The target is the RTX toxin-activating lysine-acyltransferase from Neisseriaceae, possibly a single domain of it.

Target sequence: MMQFEGIDITAPAMFPHDSWNRAETLGAITWLWLRTSPYREAPLSELDKYVLPVLDNGQFALFTEQGRVFGYLSWAAFNQETEAQYLQSDNVLHIPANWQSGNRIWLIDWFAPFGDSLRMKTLARRYLFPRSQAHSLYHKTQHGKPKIMRFTGE

Starting minibinder: NEILELFEEAFELHREAYELAIKNGNKEAQEEANKYRFRVARIYNAYSMIEDDDDDDDDDDDDEEEYREQLEEIKEELLEYIRKLKELIKRQ

The two are predicted to dock like this:
Amino acid sequence: MMQFEGIDITAPAMFPHDSWNRAETLGAITWLWLRTSPYREAPLSELDKYVLPVLDNGQFALFTEQGRVFGYLSWAAFNQETEAQYLQSDNVLHIPANWQSGNRIWLIDWFAPFGDSLRMKTLARRYLFPRSQAHSLYHKTQHGKPKIMRFTGE
Amino acid sequence: NEILELFEEAFELHREAYELAIKNGNKEAQEEANKYRFRVARIYNAYSMIEDDDDDDDDDDDDEEEYREQLEEIKEELLEYIRKLKELIKRQ
């Protein structure tokens, strides 16, 4: 766990020498699911597909301010082929190796249920991806083709 | 808010499709329903990010027409998943 601007960031893939607790992190992410409308009523068994593999690869960031969890994001690192498949469906995410198939950073989940999305974006640009670009699924003007949102680290 | 109503419809259709698949013992339909739900959830996250950012910080390249186009694209993709969920219910 690293502290930045009074914010504790748990991100094992970025800070591999920091200790962290898997069960506490799972509890925090699950609590954020309960506070996030699309996830609140999702079957609990889906944690096996979308959260537990991320805890294994460490490609997440959990944001805490003075003991209060306020945000979570996860990312994959795709090659070009896996990226093209992800633009069409989530199926690639069900194969754990695809999360680390290349060097193209894609934000997968983004939970900011208390209105801290801007703070998370700022912290991610500064401390998680300072010299890289991150992409996210986003809608485009062309039918059926999601917009790729890019933000550049500082 | 029409887009939020569509999200609610998609999540209700997922519940219906998933519960029917459980009742029928159809594991493939269970997984398909959940796949569509989580794709819809990612669309919702993108929608939430647009709404949060518009309130506070991304006005330096402000384009009201681009914002409206993004909302229409979200709506179109969401209608596609609603159709997929309805078809999944019908196949069962």

All structures and binding outcomes here are computed predictions, not measurements.

Round 1 introduces I74V and K90A into the binder, giving a poorer predicted binder than the start. Neither helix 3 residue has a steady target contact beforehand, and the mutant cannot be placed reliably, so contacts do not explain the loss.

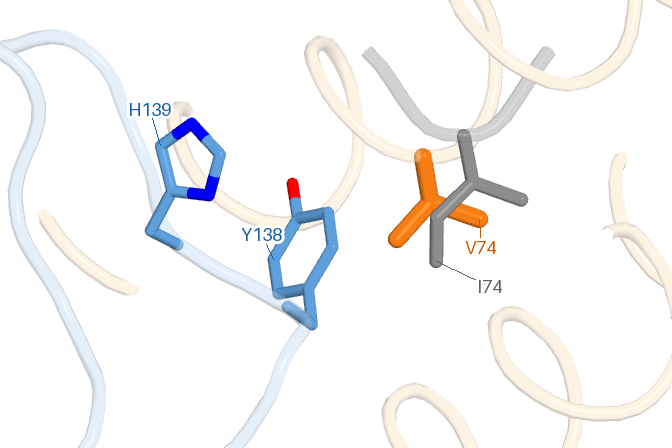
Binder mutation I74V near target Y138 and H139, with the old side chain gray, the new one orange and target residues blue. Dashes in these pictures mark polar contacts in a single prediction; the text follows the consensus of the predictions, so the two can differ.

Round 2 applies N26S and Q70M to the start and comes out far ahead in the prediction, becoming the current lead. Loop position 26 stays off the interface, while position 70 trades packing on target Y138 for target H139. The binder shifts, adding a salt bridge from its R37 to target E46 and a hydrogen bond from its N45 to the target W110 backbone. The flexible, nonpolar methionine may favor this seating, but the two mutations are not separated here.

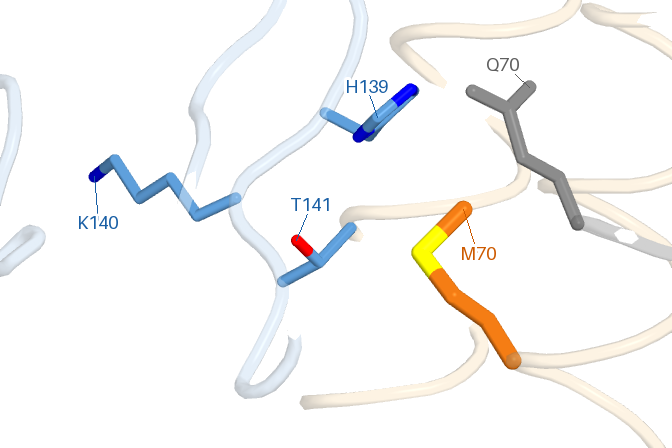
Q70M near target H139, K140 and T141, with the old binder laid onto the new pose.

Round 3 adds F11V, F38I and E77D, yielding a better predicted binder, and all three carry forward. V11 keeps target S37 and P38 but releases target R40 and E41, and I38 keeps target E46 but releases target Y50. In the adjusted pose, D77 hydrogen-bonds to target Y138, where the longer glutamate had no steady partner, and binder I74 packs against the same tyrosine.

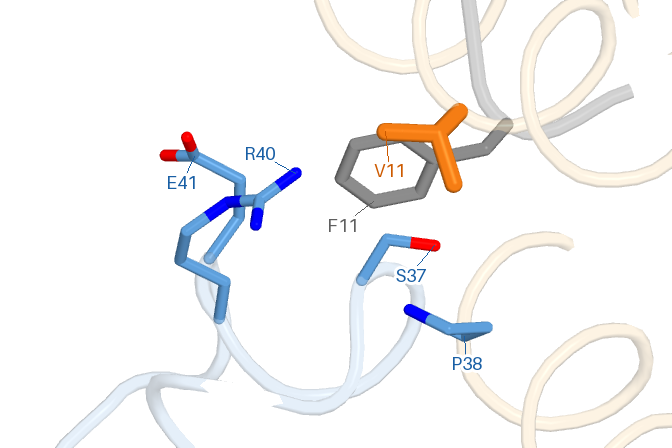
F11V beside target S37, P38, R40 and E41.

In round 4, M49V, D53Y and E66Y are predicted to destabilize the complex greatly. M49 reaches target L107, W110 and S136, whereas the short valine retains only W110. Y53 exchanges a salt bridge with target K121 for contacts along target M149 to F151, and Y66 newly engages target H139 to T141. These additions apparently cannot replace the lost packing and charge pairing.

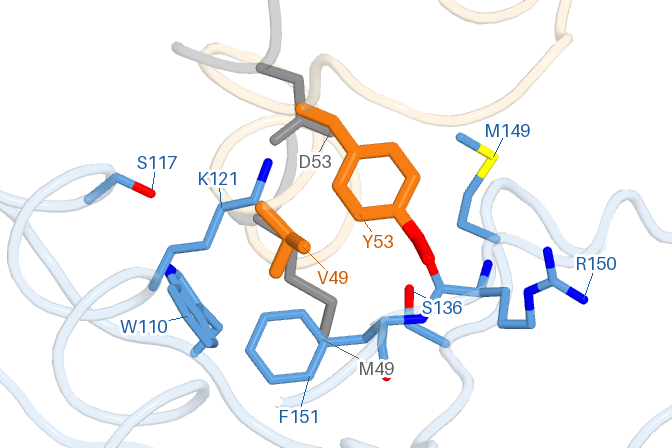
M49V and D53Y amid target residues including W110, K121, S136 and M149.

Round 5, with S48F and E80S, falls far behind the current lead in the prediction. The S48 backbone hydrogen-bonds to target W110 and S117, but with phenylalanine only the S117 bond survives and the binder moves, possibly to accommodate the ring. S80 also loses the packing of E80 against target Q142.

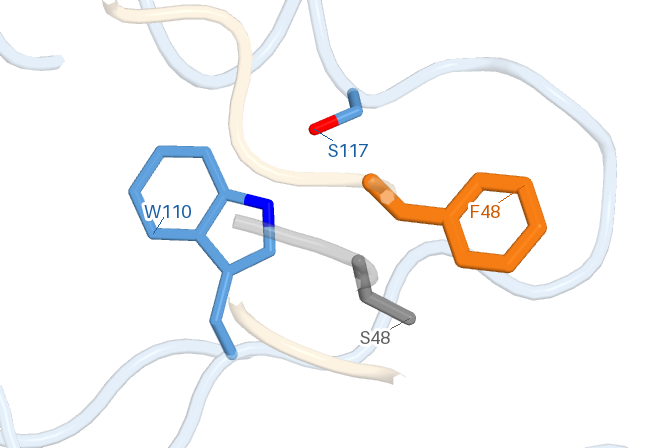
S48F beside target W110 and S117.

Round 6 combines Y44K, E69Q and E80P into a much poorer predicted binder. Y44 lies against target T36 and P38, while lysine only grazes target S37. Neutral Q69 loses the salt bridge to target K147, and P80 leaves target Q142 and may distort helix 3.

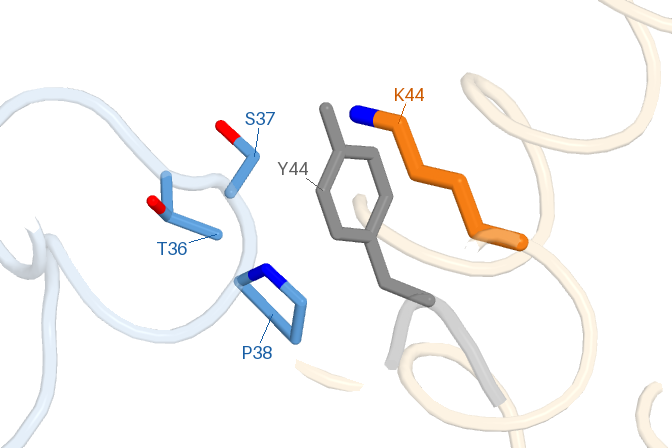
Y44K beside target T36, S37 and P38.

R15I and R37A, in round 7, are predicted to destabilize the complex sharply. I15 still touches target E41 but cannot pair with its charge. Alanine removes everything R37 supplies: a hydrogen bond to the target P38 backbone, packing on target E41 and A42, and the salt bridge to target E46. This acidic patch seems to suit long, positive side chains.

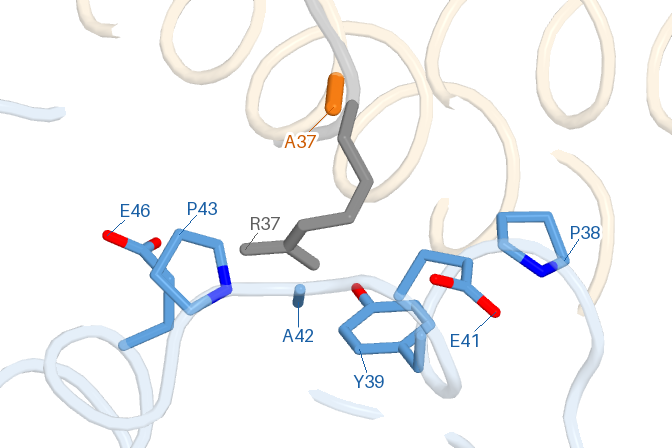
R37A near target P38, Y39, E41, A42, P43 and E46.

Round 8 tests E8Y and N45Q and comes out behind in the prediction. Y8 merely brushes target S37, to which E8 hydrogen-bonds. Q45 preserves the contacts of N45 with target D109 and W110 and adds a hydrogen bond to the target I108 backbone, so an extra bond does not ensure a net gain.

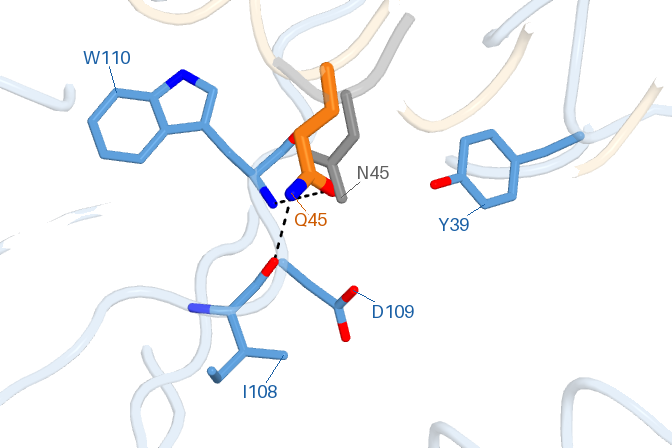
N45Q among target Y39, I108, D109 and W110.

In round 9, R15H and V40S make a poorer predicted binder. Histidine, shorter and mostly neutral, gives up the salt bridge to target E41. Polar S40 scarcely reaches target P38, whose nonpolar ring V40 packs against, and binder V11 loses that proline too.

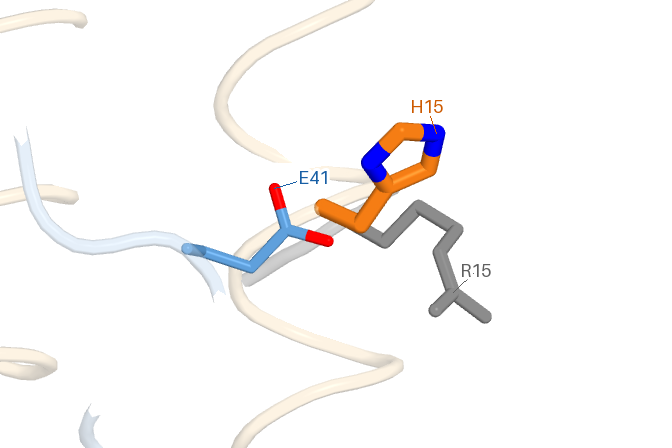
R15H beside target E41.

Round 10 pairs R15K with R39L and is predicted to destabilize the complex. K15 keeps the positive charge but not the salt bridge to target E41, suggesting that arginine's reach and broad charged tip matter. R39 only skims target D90, H139 and T141, and leucine skims T141 alone.

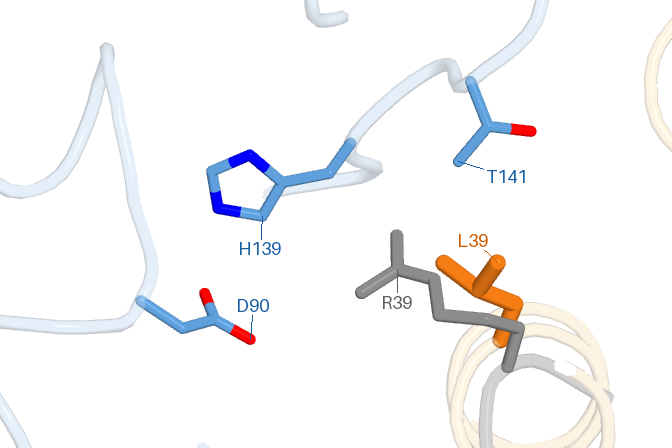
R39L near target D90, H139 and T141.

N45G and D77V put round 11 far behind in the prediction, with no dependable binding pose. Glycine lacks the side chain that fits against target D109 and W110 and bonds to the latter's backbone, and it may loosen helix 2. Valine cannot reproduce the hydrogen bond from D77 to target Y138.

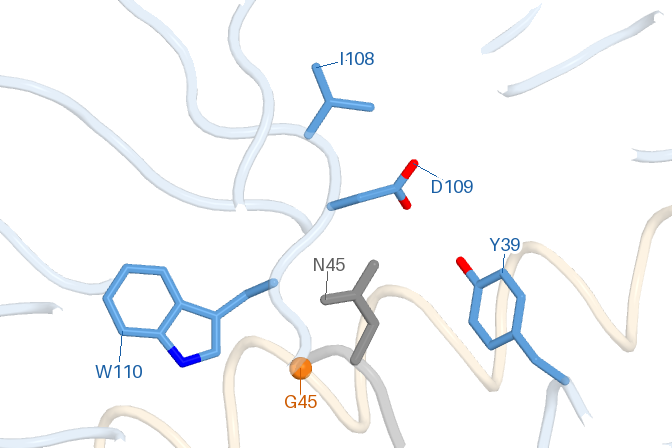
N45G with target Y39, I108, D109 and W110.

Round 12 brings H14V and N45L, and the result is a much poorer predicted binder. V14 loses only a faint contact with target E41. L45 still packs on target D109 and W110 but cannot hydrogen-bond to the backbone there, which suggests that filling the space is not enough. The binder also shifts, separating its I74 and D77 from target Y138.

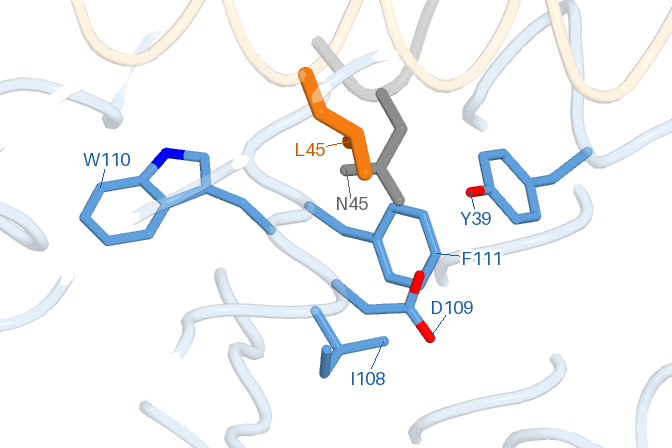
N45L among target Y39, I108, D109, W110 and F111.

Round 13 restores two starting residues through V11F and M70Q, which are predicted to destabilize the complex greatly. F11 regains target E41, but Q70 only grazes target H139 and K140, whereas M70 in the current lead packs on target Y138 and K147. Binder I74 and D77 again leave target Y138. This supports the V11 and M70 pairing without apportioning credit.

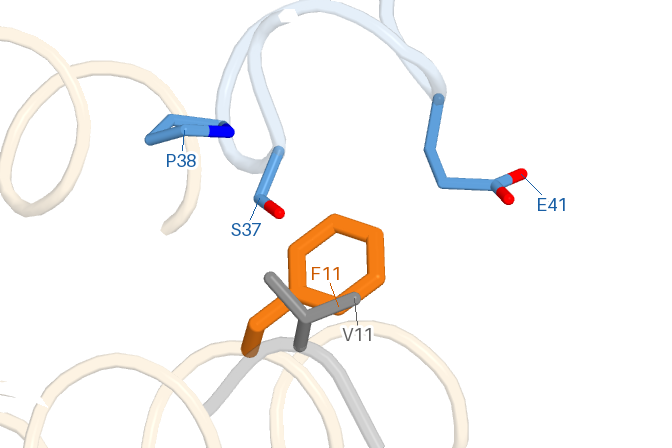
V11F beside target S37, P38 and E41.

With V40L and Y44V, round 14 lands far behind in the prediction. Both original residues rest against target P38, and Y44 also covers target T36. The mutant's placement is uncertain, so a spoiled fit around the proline is only an inference.

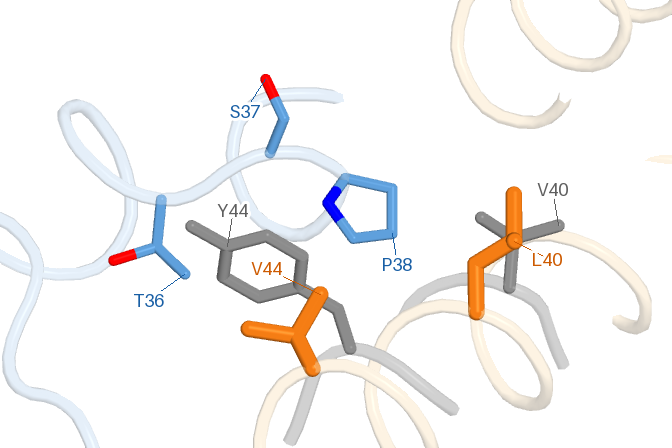
Y44V and V40L near target T36, S37 and P38.

Round 15 makes E73D, I74V and D77E, producing a poorer predicted binder. The pose changes, position 73 loses target K140, and positions 74 and 77 lose target Y138. Each mutation preserves chemical character, so side-chain length appears to matter along this face of helix 3.

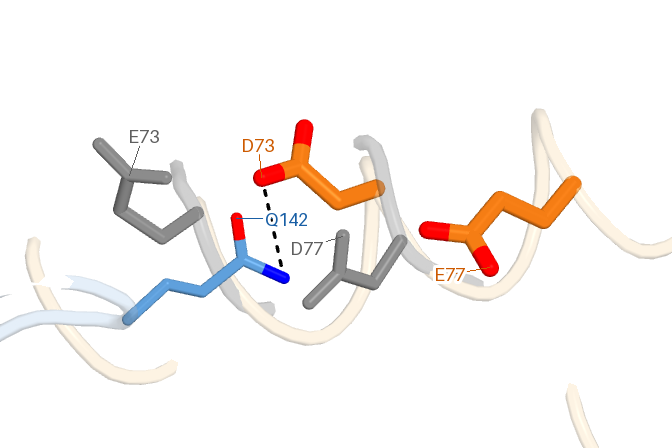
D77E and E73D with target Q142, the old binder laid onto the new pose.

In round 16, E8Y and E80Q come out far behind in the prediction. Y8 again forfeits the hydrogen bond to target S37, and Q80 loses the packing on target Q142. These modest contact changes do not fully explain so large a drop.

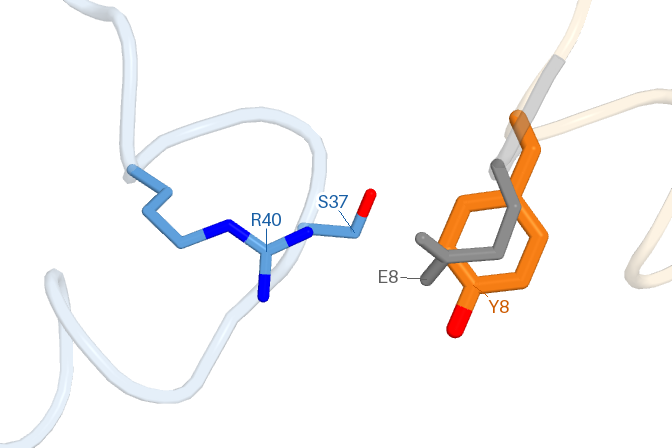
E8Y near target S37 and R40.

Round 17 introduces A41G and A46F, which are predicted to stabilize the complex and are both kept. G41 gives up packing on target P38 and Y39 but retains its backbone hydrogen bond to Y39. Where A46 touches only target Y138, F46 spans target L137, Y138 and M149. Binder M49 gains target F151, while binder M70 leaves target Y138. Broader hydrophobic coverage plausibly outweighs the losses, though neither mutation is tested alone.

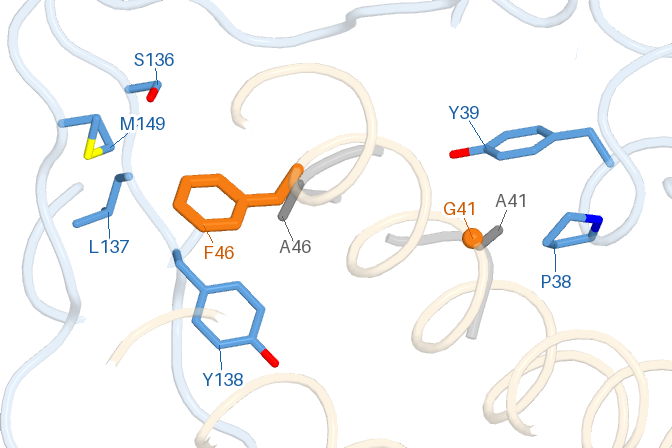
A46F and A41G with target P38, Y39, S136, L137, Y138 and M149.

The best design overall is that of round 17, carrying F11V, N26S, F38I, A41G, A46F, Q70M and E77D. It is a far better predicted binder than the start, with a confidently modelled interface.

Final sequence: NEILELFEEAVELHREAYELAIKNGSKEAQEEANKYRIRVGRIYNFYSMIEDDDDDDDDDDDDEEEYREMLEEIKEDLLEYIRKLKELIKRQ

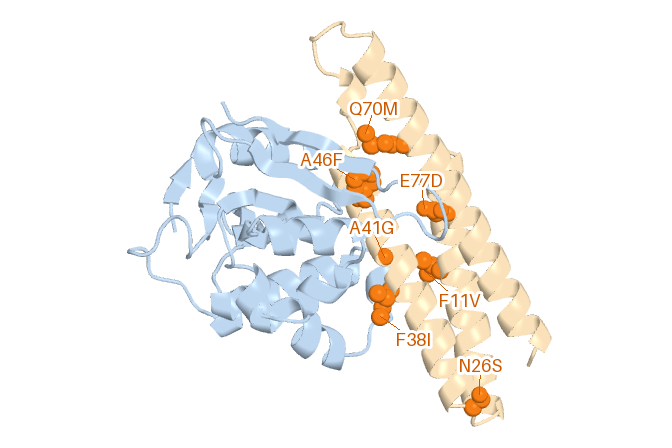
The whole final complex, with the target pale blue, the binder pale orange and side chains that differ from the start as orange spheres.

The predictions favor an interface centered on binder helix 2, although every preference is inferred from combined mutations. The target's strands suit an aromatic residue at binder position 46 and a long hydrophobic one at 49, alongside an asparagine at 45 that bonds to the target W110 backbone. Binder V11, V40 and Y44 enclose target P38. Binder R15, R37, R42 and D53 pair with target E41, E46, D90 and K121, respectively. On helix 3, the predictions favor methionine at 70, glutamates at 69 and 73 facing target K147 and K140, and aspartate at 77 for target Y138.

They also favor keeping binder E8 and E80, though neither holds a steady contact in the final model. They disfavor replacing the binder's arginines at 15 and 37, removing the amide at 45 or the ring at 44, shortening 49, adding bulk at 48, and altering side-chain length at 73, 74 and 77.